The most distinctive residue at this site on a bacterial ASCH domain-containing protein is a glutamate at the end of a short helix, which the starting nanobody meets with a tyrosine, a valine and an arginine.

Target sequence: MDSKAKNYLERYLATLPQNVREQYRQFDAYHFCADKENADICAELVVKGEKKATAGLVWSYEAEAEPLPEICKLTVITDWNKTPQCIIETTAVEIKSFKDVDSAFALEEGEGDKTLDSWRSEHWKFFSAECEELNKEPSEEMPVVLERFKVVYLGV

Starting nanobody: EVQLVESGGGLVQAGGSLRLSCAASGFTFSDEDMGWYRQAPGKQRVVVASISDSGETRYSNSVKGRFTISRDNAKNTVYLQMNSLKPEDTAVYYCAKRKIVGSGPGRVGPDYWGQGTQVTVSS

Folding the sequences together gives this model.
Amino acid sequence: MDSKAKNYLERYLATLPQNVREQYRQFDAYHFCADKENADICAELVVKGEKKATAGLVWSYEAEAEPLPEICKLTVITDWNKTPQCIIETTAVEIKSFKDVDSAFALEEGEGDKTLDSWRSEHWKFFSAECEELNKEPSEEMPVVLERFKVVYLGV
Amino acid sequence: EVQLVESGGGLVQAGGSLRLSCAASGFTFSDEDMGWYRQAPGKQRVVVASISDSGETRYSNSVKGRFTISRDNAKNTVYLQMNSLKPEDTAVYYCAKRKIVGSGPGRVGPDYWGQGTQVTVSS
Repeated sequence: MDSKAKNYLERYLATLPQNVREQYRQFDAYHFCADKENADICAELVVKGEKKATAGLVWSYEAEAEPLPEICKLTVITDWNKTPQCIIETTAVEIKSFKDVDSAFALEEGEGDKTLDSWRSEHWKFFSAECEELNKEPSEEMPVVLERFKVVYLGV
Repeated sequence: EVQLVESGGGLVQAGGSLRLSCAASGFTFSDEDMGWYRQAPGKQRVVVASISDSGETRYSNSVKGRFTISRDNAKNTVYLQMNSLKPEDTAVYYCAKRKIVGSGPGRVGPDYWGQGTQVTVSS
């Protein structure tokens, strides 16, 4: 975790009673997306409360031996330049086949026009590129982890 | 700029041990997750072990209990202790910086790699 994100996280944790702080076991820091424009847009959407969910390819977690996100995970969301924007807390996690992601999730993820068709088009491209890196074939059955979250800290 | 330099590879008999080292420069080492990956002949590069900036470790199932990843932030160095080596462990081993910033959908692996060090385990 970058030192700016680490300091930002510690400022939030310092506002919590010790018994609450001790409940948190998983911490991360990142920006969304692979480019500056979309990373900055997505960070702003989270801060505004319009983006409340994100999706990842389960195979990518497995390839890196990384645990799936768990409820109560705290994440420092940054912009492209690693400047902290907020902290989110994971509130729900589920795994579905790509084909079974529904319009309610696309709306909660809050990107683009928020439709399922746009969500499917964009995420098919995104996950297909990951599949290529992993030497796997993309399919409608590929497992996707769906993570829902809330903003818990907006400090500067 | 980021530089990762692996060393410690070589030829070893099955059941033997090796210790790999990776000297890192060009970034704030103590802020970053590091990993060891390997590529067997004709195969894709796969994760072996990772270590977070706080020292939390993870291992692929094929090496659990035999390999140990560690870091020394004072020396900007990550290590892989490999015990009970098997012929199946024969590969080029790469040190990697796992994350710069960013994850979520589409982040598969590390951004920067070392040159690799050959490990050959004879039967």

That glutamate is target Glu64, and its partners are framework Tyr37 and Val47 and CDR3 Arg98. Numbering is sequential, not an antibody scheme, and residues belong to the nanobody unless marked as the target's. Every structure and verdict here reflects a computed picture of the interface rather than an experiment. Each mutant is built on and compared with the template, the best design so far.

Ile100→Thr has a large positive predicted effect. The CDR3 isoleucine only grazes target Lys82, whereas threonine rests against target Met1 and Asp2 and shares a backbone hydrogen bond with the latter. The nanobody shifts, losing Glu32's salt bridge to target Lys82 but gaining a backbone bond from Gly102 to target Ala29, so the benefit may come from reseating the loop. This becomes the template.

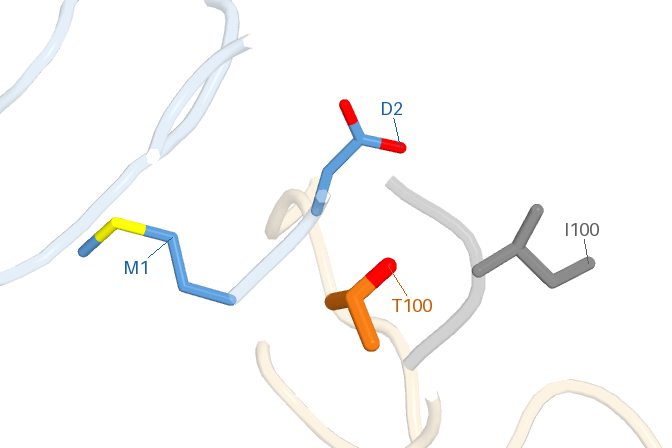
Ile100→Thr near target Met1 and Asp2, with the old binder laid onto the new pose, the old side chain gray, the new one orange and target residues blue. Each close-up shows one of several predicted models, with close polar atoms joined by dashes; a bond that most other predictions lack is treated as absent in the text.

Gly106→Arg is strongly disfavored by the calculation. The glycine lightly touches target Ser60 and Tyr61, but the mutant cannot be placed reliably, so there are no new contacts to explain the result.

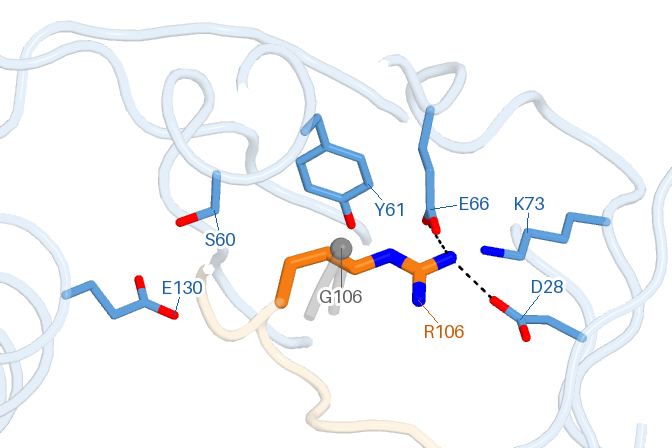
Gly106→Arg with target Asp28, Ser60, Tyr61, Glu66, Lys73 and Glu130.

For Asp53→Ser, the predicted effect is negative. This CDR2 aspartate forms a salt bridge with target Lys6, while neutral serine hydrogen-bonds to the backbone of target Met1. The pose moves and Thr100 lets go of target Asp2, suggesting that the charge helps position the nanobody.

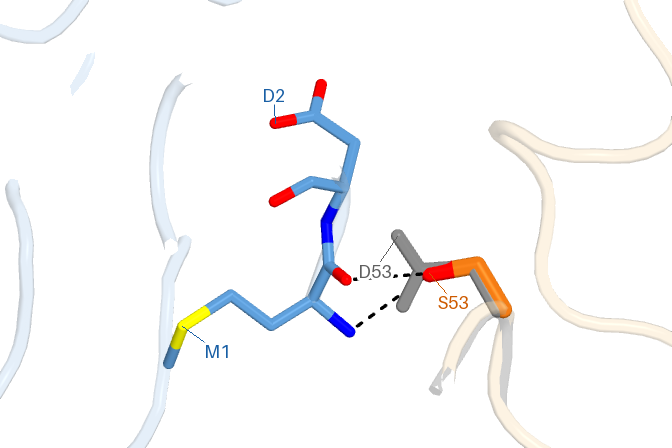
Asp53→Ser near target Met1 and Asp2, with the old binder laid onto the new pose.

Arg58→Gly + Arg98→Lys + Gly106→Arg is favored by the calculation. Position 58 in CDR2 gives up a salt bridge to target Glu66 and most of its contact with target Pro67. Lys98 keeps the bridges to target Glu64 and Glu66 and adds a hydrogen bond to the former's backbone. Arg106 reaches an acidic helix, lying against target Glu130 and pairing with target Glu133. Elsewhere, Asp31 engages target Met1 and Lys6, while Thr100 leaves target Asp2. No single mutation can take the credit, though Arg106 is evidently tolerated in this company. All three carry forward.

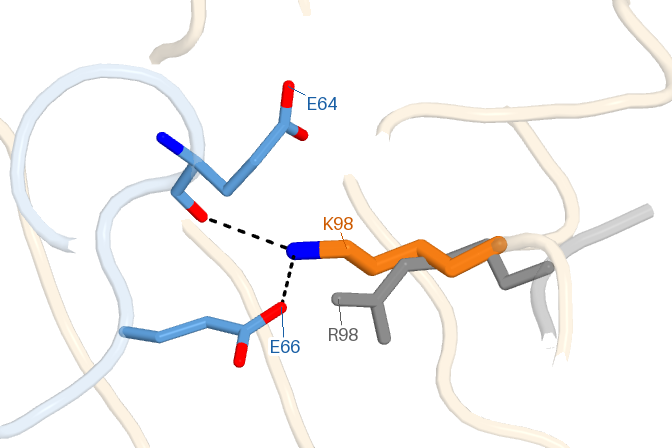
Arg98→Lys with target Glu64 and Glu66.

Gly109→Lys comes out neutral, so the template stays. Glycine skims target Glu64, while lysine forms a salt bridge with target Glu133. That gain may be offset as Lys98 loses its bridge to target Glu64 and Gly104 its backbone bond to target His31.

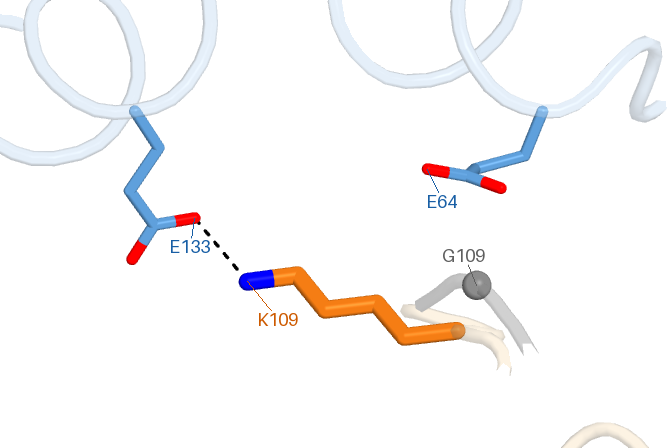
Gly109→Lys with target Glu64 and Glu133.

The predicted effect of Thr100→Ile is negative. Threonine has no stable partner in this template, and isoleucine gains packing against target Tyr30, so the contacts do not explain the drop. The preference for threonine nevertheless holds in both backgrounds.

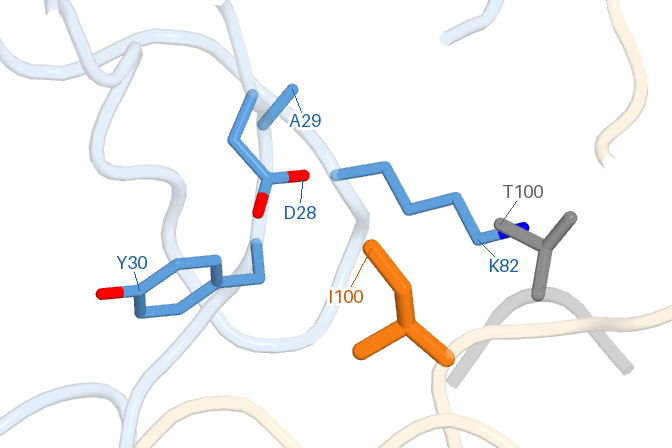
Thr100→Ile with target Asp28, Ala29, Tyr30 and Lys82.

Thr100→Ile + Gly109→Lys leaves the prediction essentially unchanged and is not kept. From positions that had little contact, Ile100 again meets target Tyr30 and Lys109 pairs with target Glu133. Ser103 also picks up target Cys33, Phe126 and Glu130. Since isoleucine alone is disfavored, the lysine appears to compensate for it.

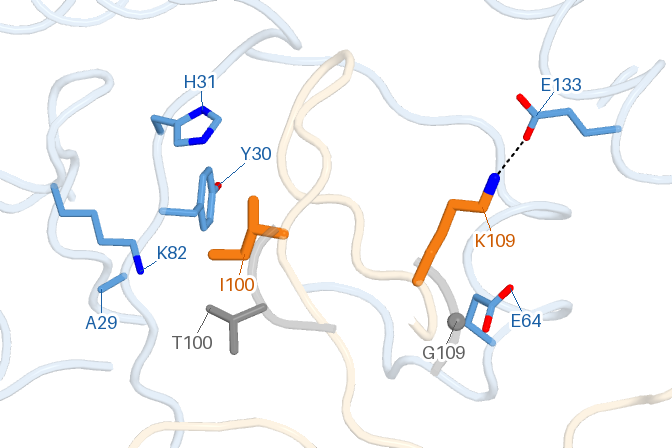
Thr100→Ile + Gly109→Lys with target Ala29, Tyr30, His31, Glu64, Lys82 and Glu133.

The calculation is indifferent to Tyr59→Phe. Either ring merely brushes target Ala65, so the tyrosine hydroxyl seems to add little to the interface. The template keeps tyrosine.

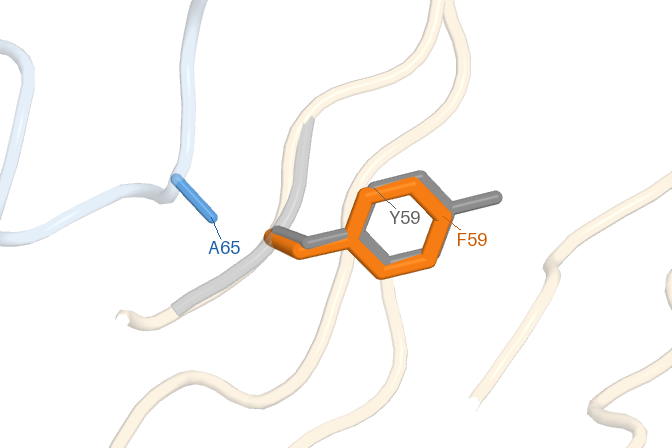
Tyr59→Phe beside target Ala65.

Asp31→Asn + Glu56→Asp + Tyr59→His has a large negative predicted effect. Position 31 in CDR1 trades its backbone bond with target Met1 and its salt bridge with target Lys6 for a backbone hydrogen bond to target Lys82. Glu56 hydrogen-bonds to target Gln26 and lies against target Pro67, whereas the shorter aspartate holds nothing steadily. His59 loses the faint contact with target Ala65. Lost charge and lost reach are both plausible causes, but this mutant cannot separate them.

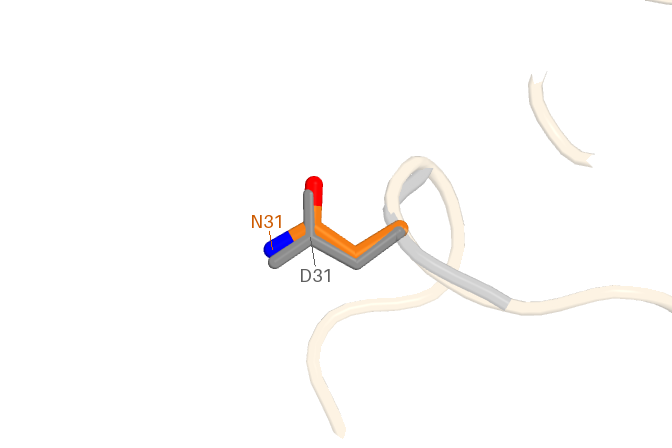
Asp31→Asn, with the old binder laid onto the new pose and no target residue close enough to draw.

Glu56→Arg + Lys98→Arg is disfavored by the calculation. Arg56 finds a salt bridge with target Glu70 and still touches target Gln26, but no longer hydrogen-bonds to it or covers target Pro67. Arg98 keeps the bridges to target Glu64 and Glu66 without lysine's bond to the backbone. The lost hydrogen bonds may outweigh the added charge pairing, though either mutation could be responsible.

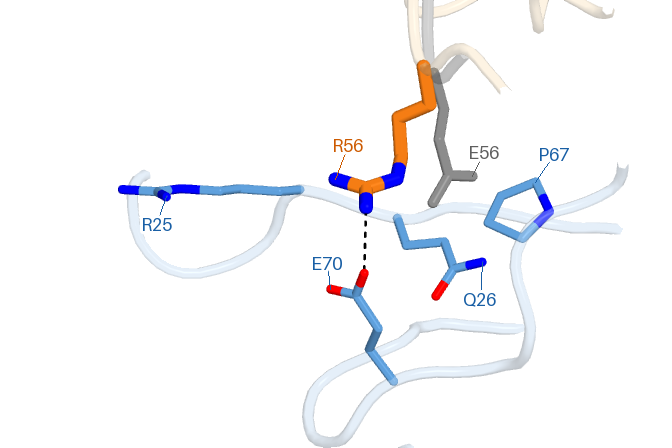
Glu56→Arg with target Arg25, Gln26, Pro67 and Glu70.

With Arg107→Thr, the predicted effect is negative. The arginine pairs with target Asp28 and Glu66 and stretches along target Ser60, Tyr61 and Glu64. Threonine retains only a glancing contact with target Glu64, probably lacking the length and charge this spot calls for in the current loop arrangement.

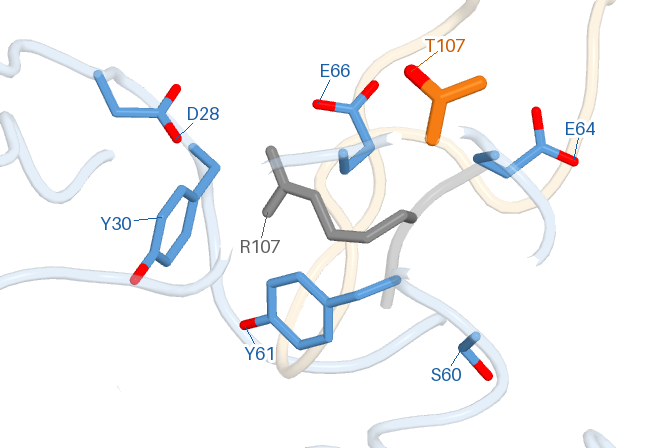
Arg107→Thr with target Asp28, Tyr30, Ser60, Tyr61, Glu64 and Glu66.

Tyr59→Trp + Gly104→Thr is disfavored by the calculation. The bigger ring still hardly reaches target Ala65. Thr104 loses glycine's backbone bond with target His31 and makes only marginal contacts. A branched side chain may restrict the loop's backbone, although its effect is not isolated here.

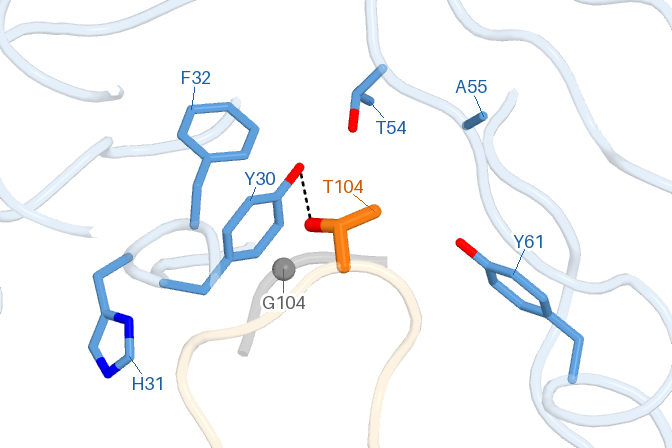
Gly104→Thr with target Tyr30, His31, Phe32, Thr54, Ala55 and Tyr61.

For Pro105→Gly + Gly109→Lys, the predicted effect is positive. Proline's packing against target Thr54, Ala55 and Gly56 largely disappears, but Gly104 switches its backbone bond from target His31 to target Thr54, and Ser103 hydrogen-bonds to target Cys33 and Glu130. Lys109 again pairs with target Glu133. Because the lysine alone is neutral, Gly105 appears to make the difference, at least alongside it, perhaps by freeing the loop to settle differently. Both enter the template.

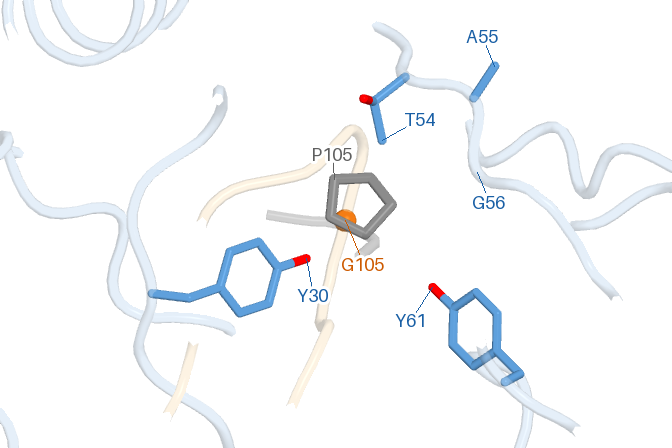
Pro105→Gly with target Tyr30, Thr54, Ala55, Gly56 and Tyr61.

Arg107→Val makes no appreciable difference to the prediction and is not adopted. In this template the arginine has moved to pair with target Glu130 and Glu133, and valine keeps only the packing against the former. Arg106 now serves target Asp28 and Glu66, which may be why Arg107 is dispensable here although replacing it with threonine was costly earlier.

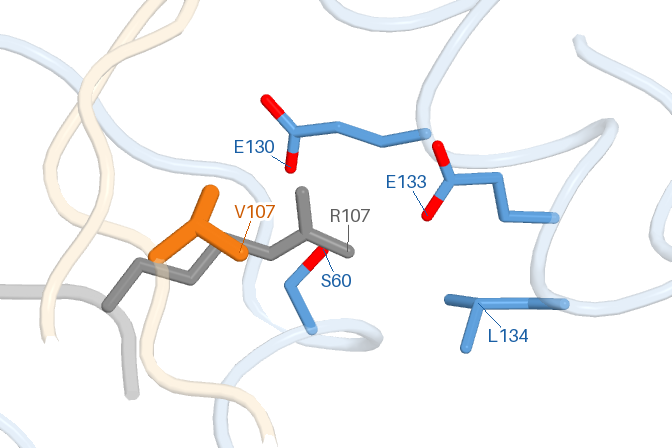
Arg107→Val with target Ser60, Glu130, Glu133 and Leu134.

Asp31→Gln + Asp53→Met + Gly102→Met is disfavored by the calculation. Gln31 keeps the backbone bond with target Met1 but loses the salt bridge with target Lys6, and Met53 replaces a hydrogen bond to target Met1 with packing. Met102 lies against target Tyr30, His31 and Phe32, where glycine made little contact, while neighboring Ser103 loses its bonds to target Cys33 and Glu130. The added packing seems not to repay the polar losses, though the blame cannot be divided.

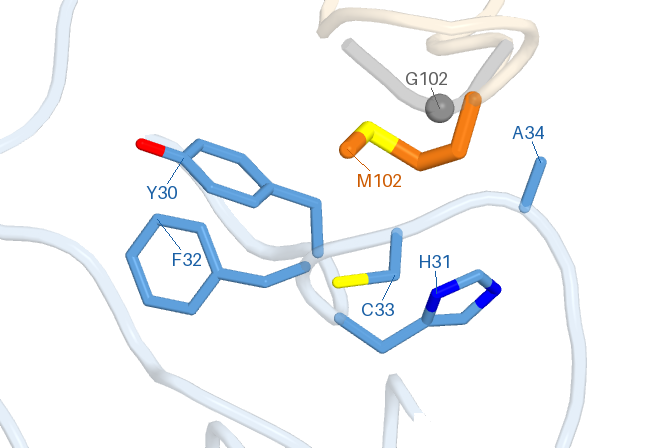
Gly102→Met with target Tyr30, His31, Phe32, Cys33 and Ala34.

The best design overall carries Arg58→Gly + Arg98→Lys + Ile100→Thr + Pro105→Gly + Gly106→Arg + Gly109→Lys. The calculation strongly favors it over the start, and its interface is predicted with confidence.

Final nanobody: EVQLVESGGGLVQAGGSLRLSCAASGFTFSDEDMGWYRQAPGKQRVVVASISDSGETGYSNSVKGRFTISRDNAKNTVYLQMNSLKPEDTAVYYCAKKKTVGSGGRRVKPDYWGQGTQVTVSS

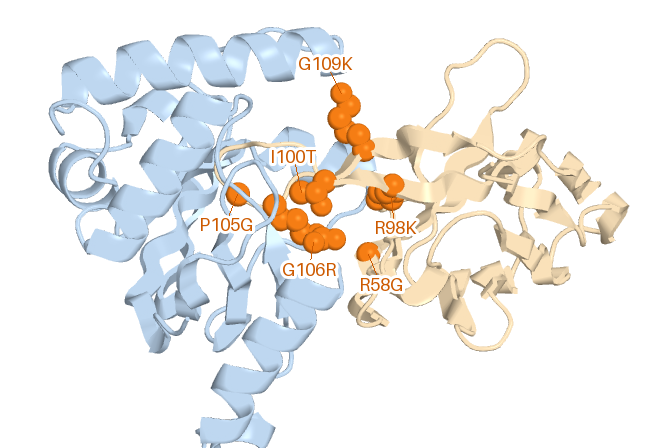
The whole final complex, with the target pale blue, the binder pale orange and side chains that differ from the start as orange spheres.

Against this target, the predictions favor a flexible, positively charged CDR3 facing the acidic patches: Lys98 at target Glu64 and Glu66, Arg106 at target Asp28 and Glu66, and Lys109 at target Glu133. They prefer threonine to isoleucine at 100, and the best loop uses small residues at 102 to 105 to hydrogen-bond with target Cys33, Thr54 and Glu130. Outside CDR3 they favor keeping acids, with Asp31 and Asp53 by the target's N-terminus and the longer Glu56 reaching target Gln26. Tyr37 and Val47, never varied, hold target Glu64, and position 59 accepts tyrosine or phenylalanine.

The predictions argue against mutants that strip those acids or add bulk at 102 or 104, although most of that evidence comes from combined mutations. They also caution against adding or removing positive charge without regard to context, since Arg106 is tolerated only with accompanying changes and Arg107 appears to matter in just one of its two arrangements.